The target is a glyoxalase/fosfomycin resistance/dioxygenase domain-containing protein.

Target sequence: MSKPETVDEKQAAPMAPFHLAVPVHSMKEAKHFYGTILALQEGHGTTQYQIYNMWGHQLVIHDAGPTYRCLDLPVAHDEIPMPHFGVCLSVPEFQWLAKHLTTQRVTFHIKPHVRYEGTHGEQWKMFLKDPSGNNLEFKALRDATKLLAKYDV

Starting minibinder: MARVLGAKTEEIDGEEKVVIVFTDRDGDQAWVDIPASEASIRDDDEDSDDDYEILIVEIRAPKQIDELREEGHELTDEGKLRVVRRRR

Co-folded model of the target and the binder:
Amino acid sequence: MSKPETVDEKQAAPMAPFHLAVPVHSMKEAKHFYGTILALQEGHGTTQYQIYNMWGHQLVIHDAGPTYRCLDLPVAHDEIPMPHFGVCLSVPEFQWLAKHLTTQRVTFHIKPHVRYEGTHGEQWKMFLKDPSGNNLEFKALRDATKLLAKYDV
Amino acid sequence: MARVLGAKTEEIDGEEKVVIVFTDRDGDQAWVDIPASEASIRDDDEDSDDDYEILIVEIRAPKQIDELREEGHELTDEGKLRVVRRRR
């Protein structure tokens, strides 16, 4: 029998896509960043907004006028800017994206790096800003099953 | 603020590991596993009470000692990490 049960496939369906809209100060600069530098596929758009496919999630950029700048919140103790958004990628996807962004000569806010290397808790992180100062984080976990883990140890 | 959230022994890929869970310098939950030949856990039962368990994690793996210190955790010169965990 080559065909699986329909109900089980529905219960195992991928997560519902996340949706995020962010303001940008220049649609031209933002379209270059998201569409060319990040290499995201464009969806529907107008002169005032543009939809992007962000690893299966919907990102919408909206024209907020030329004076918009994202302000970092002081609650981050270390170098981590707030607010930020992004995707937890597989390790190969992260590594490809980091290499691609380096080839594009992106200035990283925090360069791609690994933490806890050699352990199963090993992870990769990088942060970059779009042209309006919106913060993006990409990360990858060696053990992706731990994304939402609550450790009661 | 970095804090150690807990520790336990767990089998990972067929090997016994001491798993330490902590809040990293970014405020995110992070973890490491250390071969049980290079780490151990014991209770500090006299310092524990009805509300809190005290665990002592002894770590002999220099890389993980350095990493935990970099995250802001206090370890003795001998690599001992004190873990306080609220009982449920």

All structures and binding effects described here are predicted by computation, not measured.

## Round 1

The starting binder receives K to Q at position 8, F to H at position 22 and D to E at position 26. Its strand residues K8 and F22 rest against the target's V153 and Y116, respectively, while loop residue D26 contacts I80 and forms salt bridges with R115 and K125.

Carrying these mutations, the binder is probably much weaker than its parent. E26 keeps the salt bridges and H22 hydrogen-bonds to Y116, but Q8 leaves V153. Lost nonpolar contact may outweigh the new bond. The starting design remains the parent.

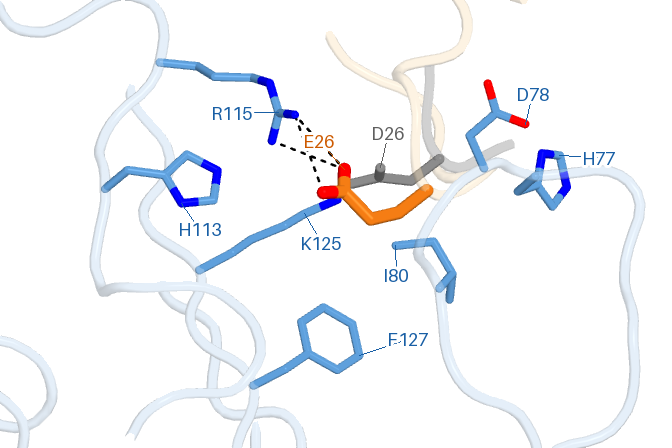
D to E at position 26 near the target's I80, R115 and K125, with the old side chain gray, the new one orange and target residues blue. The close-ups each come from a single predicted structure, whose polar contacts are dashed; only those that persist from model to model count as bonds in the text.

## Round 2

The strand mutations are D to S at position 24 and A to M at position 30. The binder's D24 pairs with the target's R115 and K125, and A30 touches Y116.

Introduce these and what you get is a predicted decline in binding. M30 reaches R115, Y116 and Q123, but the extra contact apparently cannot replace the salt bridges that neutral S24 gives up. The parent stays.

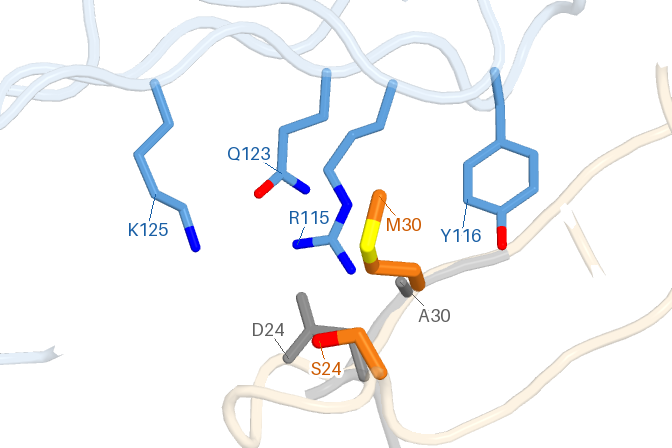
A to M at position 30 and D to S at position 24, near the target's R115, Y116, Q123 and K125.

## Round 3

This round combines F to V at position 22, D to E at position 24 and R to D at position 25. The binder's F22 contacts the target's Y116, D24 bridges R115 and K125, and loop residue R25 lies against the like-charged R115.

The binder bearing them falls far below the parent in predicted binding and is dropped. V22 still meets Y116, E24 loses K125, and D25 only grazes H77. Removing the charge clash evidently does not offset the other changes.

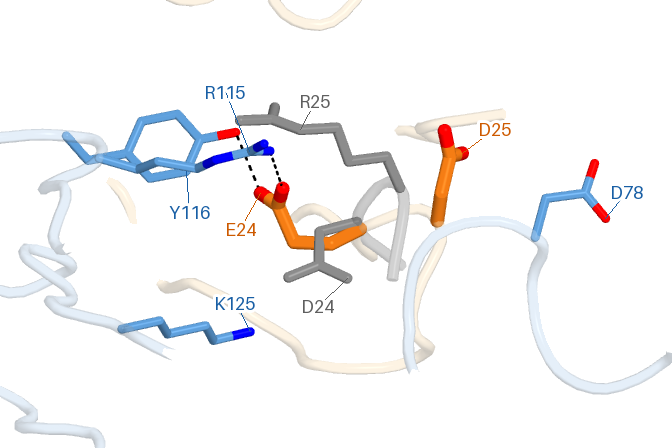
D to E at position 24 and R to D at position 25, near the target's R115, Y116 and K125.

## Round 4

The mutations are R to L at position 25, E to D at position 67 and E to D at position 71. The binder's R25 adjoins the target's R115, while helix residues E67 and E71 contact Y116, the latter through a hydrogen bond.

With these, the binder is probably stronger than the parent. L25 settles against H77, D67 hydrogen-bonds to the Y116 backbone, and D71 bonds to Y116 while pairing with R115, which D24 and D26 release. The shorter acids may fit better, and leucine removes a repulsion, though their contributions cannot be separated. This variant becomes the parent.

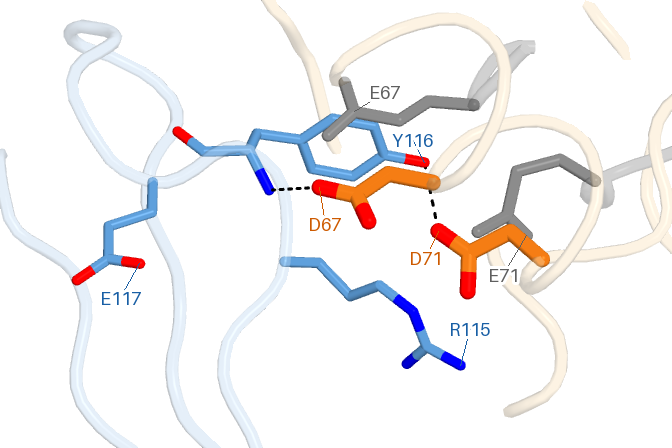
E to D at positions 67 and 71, near the target's R115, Y116 and E117.

## Round 5

Next come D to R at position 24 and D to W at position 28. Both strand aspartates pair with the target's K125, and D28 also pairs with K139 while lying near the acidic E137.

The expected result is a decline in binding. R24 hydrogen-bonds to H113 and Q123 but brings positive charge beside R115 and K125, and W28 contacts K139 without a salt bridge. This basic patch seems to prefer acids. The parent is retained.

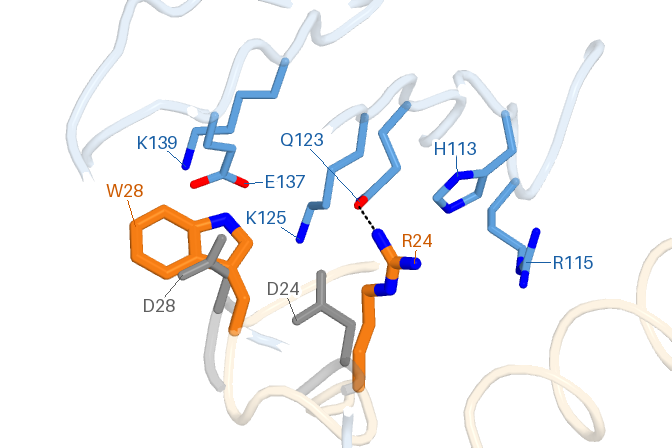
D to R at position 24 and D to W at position 28, near the target's R115, K125 and K139.

## Round 6

The binder takes V to F at position 21, F to Y at position 22 and D to L at position 26. Strand residue V21 contacts the target's Y151 and V153, F22 contacts Y116, and D26 meets I80, F127 and K125.

This variant is predicted to underperform the parent badly and is discarded. F21 keeps the same partners and Y22 adds a hydrogen bond to Y116, but L26 cannot pair with K125. That loss may contribute, as may crowding by the larger strand residues.

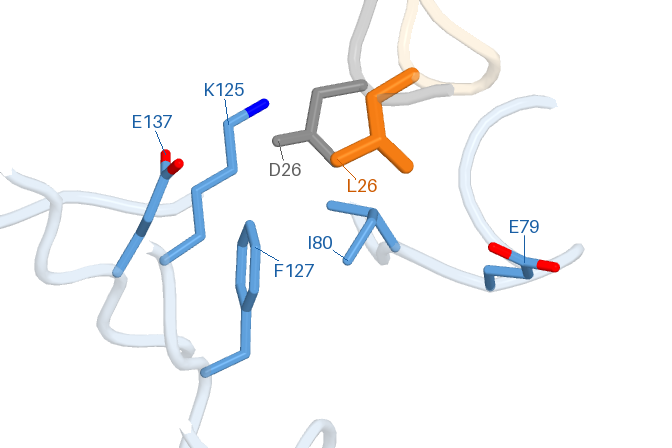
D to L at position 26, near the target's I80, K125 and F127.

## Round 7

The mutations are L to F at position 25 and Q to V at position 29. The binder's L25 touches the target's H77, and strand residue Q29 touches Y151.

Carrying both, the binder is probably stronger than the parent. F25 lies among I80, I110, H113 and K125, while V29 keeps Y151. The ring plausibly fills a partly nonpolar site that leucine missed, although valine, which suits strands, may also help. Both mutations carry forward into the new parent.

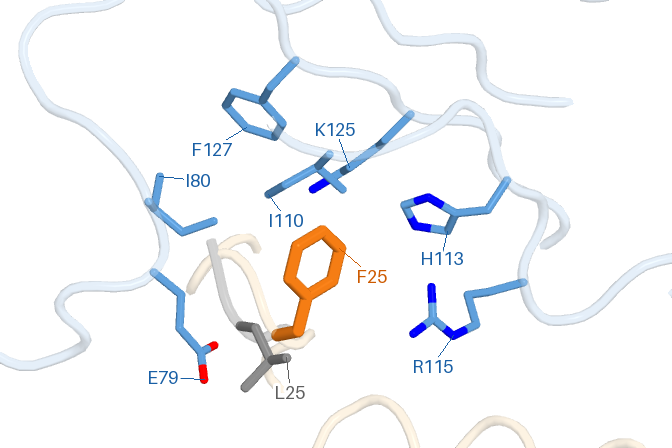
L to F at position 25, near the target's I80, I110, H113 and K125.

## Round 8

This round makes D to A at position 13 and D to A at position 67. The binder's loop residue D13 hydrogen-bonds to the target's H120, and D67 contacts R115 and bonds to the Y116 backbone.

Introduce these and predicted binding declines steeply. A13 has no lasting contact, and A67 touches Y116 without bonding to it. Losing polar anchors at separate sites likely explains the drop. The parent stands.

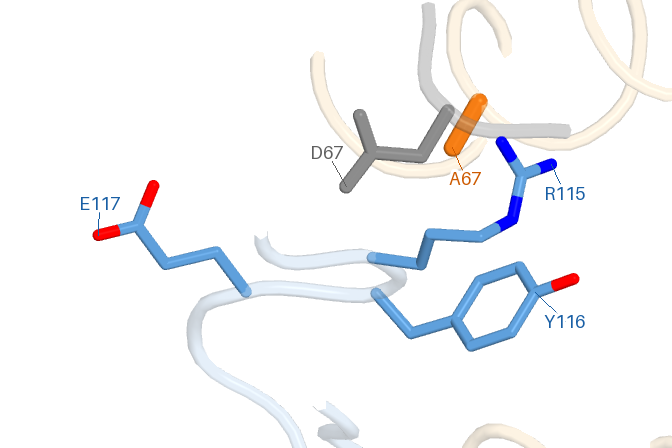
D to A at position 67, near the target's R115, Y116 and E117.

## Round 9

The loop mutations are M to I at position 1, F to A at position 25 and D to G at position 26. The binder's M1 brushes the target's H77, F25 occupies the I80 and I110 site, and D26 pairs with K125.

The resulting binder underperforms the parent in the prediction and is set aside. Positions 1 and 25 lose touch with the target, and G26 only skims I80. Stripping the ring and its neighboring charge probably leaves this loop little grip.

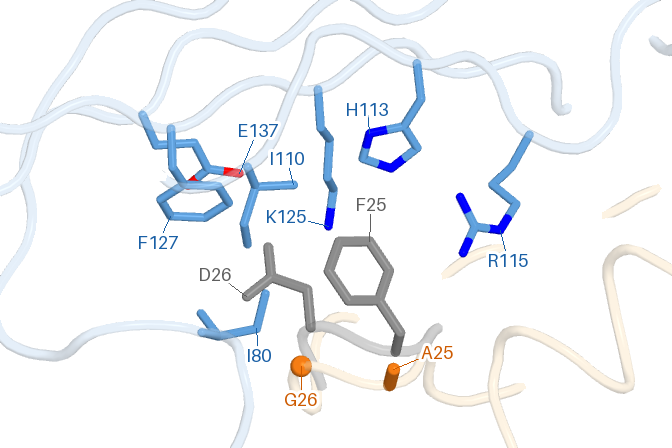
F to A at position 25 and D to G at position 26, near the target's I80, I110 and K125.

## Round 10

The strands receive L to T at position 5, K to R at position 17 and F to I at position 22. The binder's L5 and K17 lightly touch the target's V153 and H120, respectively, and F22 meets Y116.

So altered, the binder is probably far weaker, and the parent is kept. T5 remains peripheral, R17 gains contact with H120, and I22 retains Y116. Elsewhere, the binder's V21 loses V153 and F25 loses I80, suggesting a shifted fit whose cause is unclear.

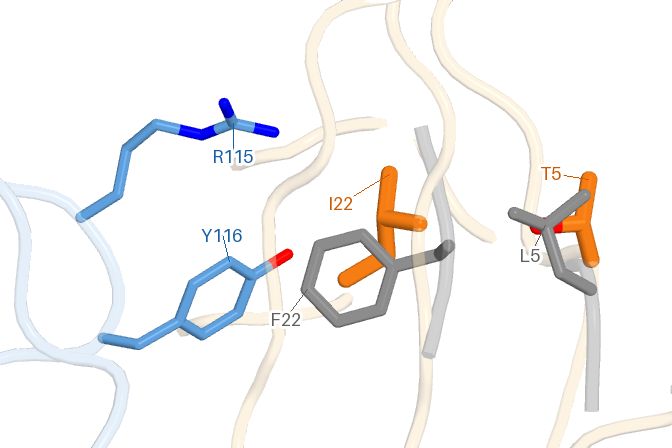
F to I at position 22 and L to T at position 5, shown with the target's R115 and Y116.

## Round 11

The mutations are F to V at position 25, D to Q at position 33 and D to T at position 67. The binder's F25 sits by the target's I80 and I110, strand residue D33 hydrogen-bonds to H120, and D67 bonds to Y116.

What follows is a large predicted decline, and the parent stays. The variant cannot be placed reliably on the target, so its contacts are unknown. Disturbing several anchors together may be too much.

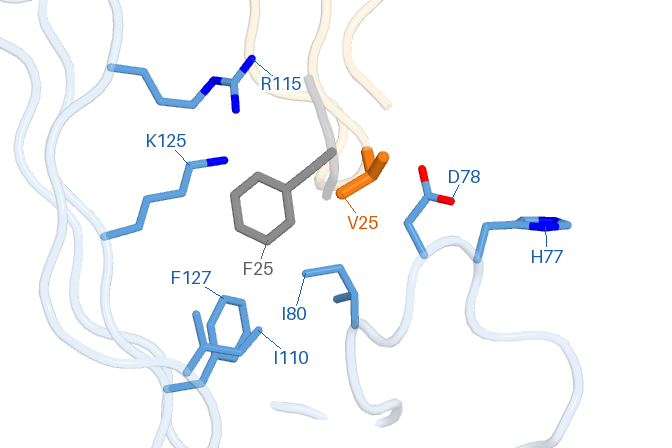
F to V at position 25, near the target's I80, I110 and K125.

## Round 12

Here the changes are I to F at position 12 and Q to M at position 64. The binder's strand residue I12 rests on the target's H120, while helix residue Q64 skirts Y116, E117 and T119.

The binder bearing them is expected to underperform the parent and is not kept. M64 fits against Y116 and T119, but F12 leaves H120 and the neighboring D13 loses its hydrogen bond. The loss around H120 seems to outweigh the gain.

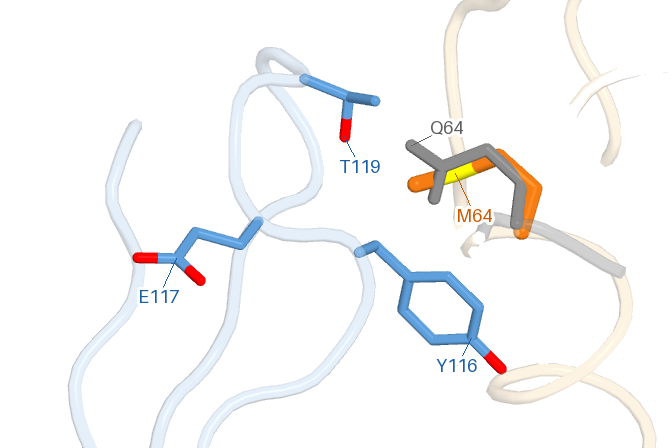
Q to M at position 64, near the target's Y116, E117 and T119.

## Round 13

The strand mutations are F to M at position 22 and R to K at position 85. The binder's F22 lies against the target's Y116, and R85 grazes V153.

Carrying these, the binder probably binds about as well as the parent, which remains in place. Both new residues keep the same partners. Flexible, nonpolar methionine may follow the tyrosine surface much as phenylalanine does, and lysine preserves the charge.

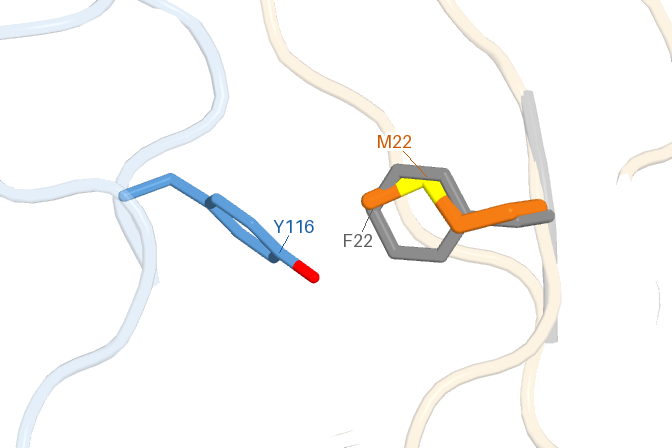
F to M at position 22, beside the target's Y116.

## Round 14

This round combines F to N at position 22, K to L at position 63 and R to Y at position 85. The binder's F22 contacts the target's Y116, while helix residue K63 and strand residue R85 lie at the fringes of E117 and V153.

Introduce them and you get a sharp fall in predicted binding, with no dependable model of the complex. Small, polar asparagine may be a poor partner for Y116, but its effect is not isolated. The parent is unchanged.

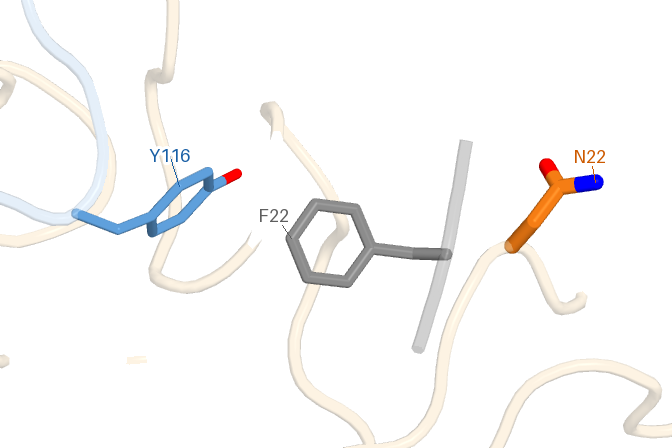
F to N at position 22 beside the target's Y116, with the variant laid onto the parent's pose.

## Round 15

The mutations are D to E at position 24, L to V at position 68 and D to E at position 71. The binder's D24 pairs with the target's K125, helix residue L68 contacts Y116, and D71 engages both R115 and Y116.

This binder trails the parent by a wide predicted margin and is dropped. Both glutamates keep their salt bridges and E24 gains a bond to Y116, but V68 and E71 lose that tyrosine. Side-chain length appears to matter even when charge is conserved.

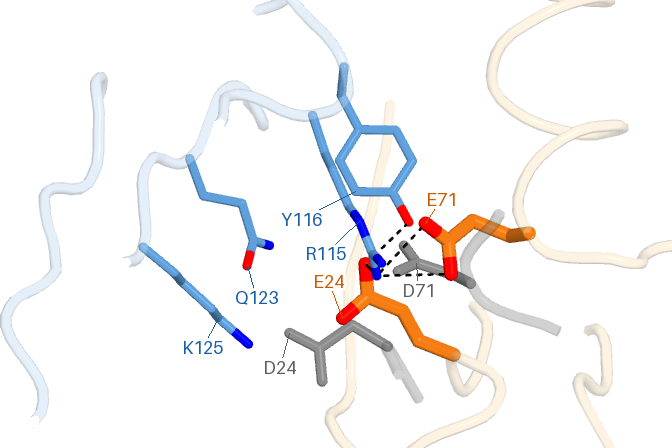
D to E at positions 24 and 71, near the target's R115, Y116 and K125.

## Round 16

The strands take G to W at position 6 and K to L at position 17. The binder's G6 and K17 make only glancing contact with the target's V153 and H120, respectively.

With these, the binder is probably much weaker than the parent. W6 hydrogen-bonds to the D152 backbone, but K8 loses its own bond there, and I12, D13 and L17 lose H120. The bulky ring may displace this edge of the sheet. Neither mutation is kept.

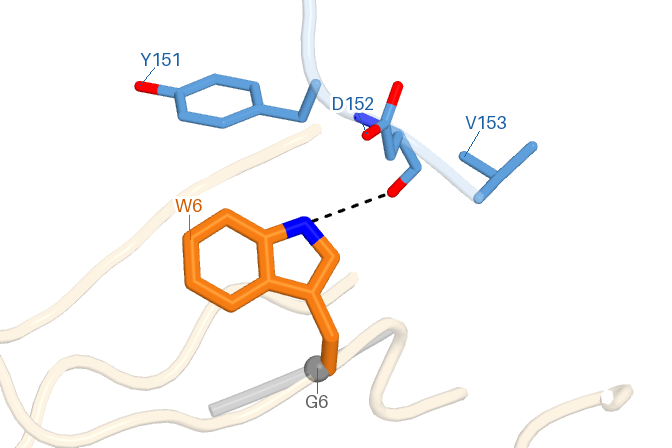
G to W at position 6, near the target's Y151, D152 and V153.

## What the target wants

The best design comes from round 7 and is predicted to bind far better than the start, with a confidently modeled interface. It differs in F25, V29, D67 and D71.

Final sequence: MARVLGAKTEEIDGEEKVVIVFTDFDGDVAWVDIPASEASIRDDDEDSDDDYEILIVEIRAPKQIDDLREDGHELTDEGKLRVVRRRR

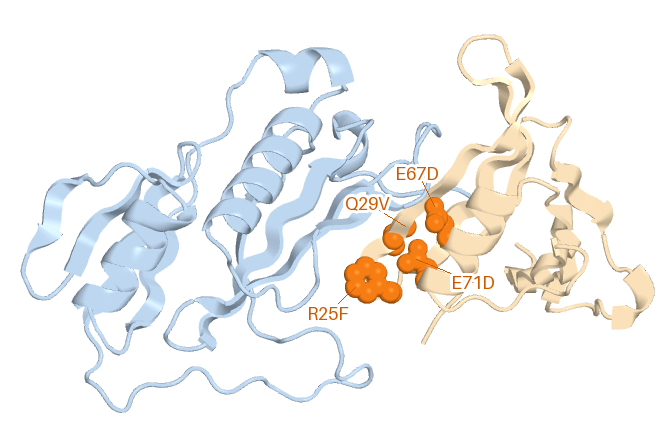
The final complex, with the target pale blue, the binder pale orange and side chains that differ from the start as orange spheres.

The predictions favor an aromatic ring at binder position 25, against the target's I80, I110 and H113, flanked by aspartates at 24, 26 and 28 that meet K125 and, from 28, K139. Around the target's R115 and Y116, they favor short acids at 67 and 71 and nonpolar support from L68 and F22, where methionine also appears tolerated. The binder's I12, D13 and D33 hold H120, while V21, V29 and W31 cover Y151.

Because the mutations came in groups, individual preferences remain inferences. The predictions argue against positive charge facing R115 and K125, trimming the anchors at 25 and 67, lengthening the interface aspartates, and adding bulk at 6 or 12. Polar or beta-branched residues at 22 also appear only in variants predicted to bind much more weakly.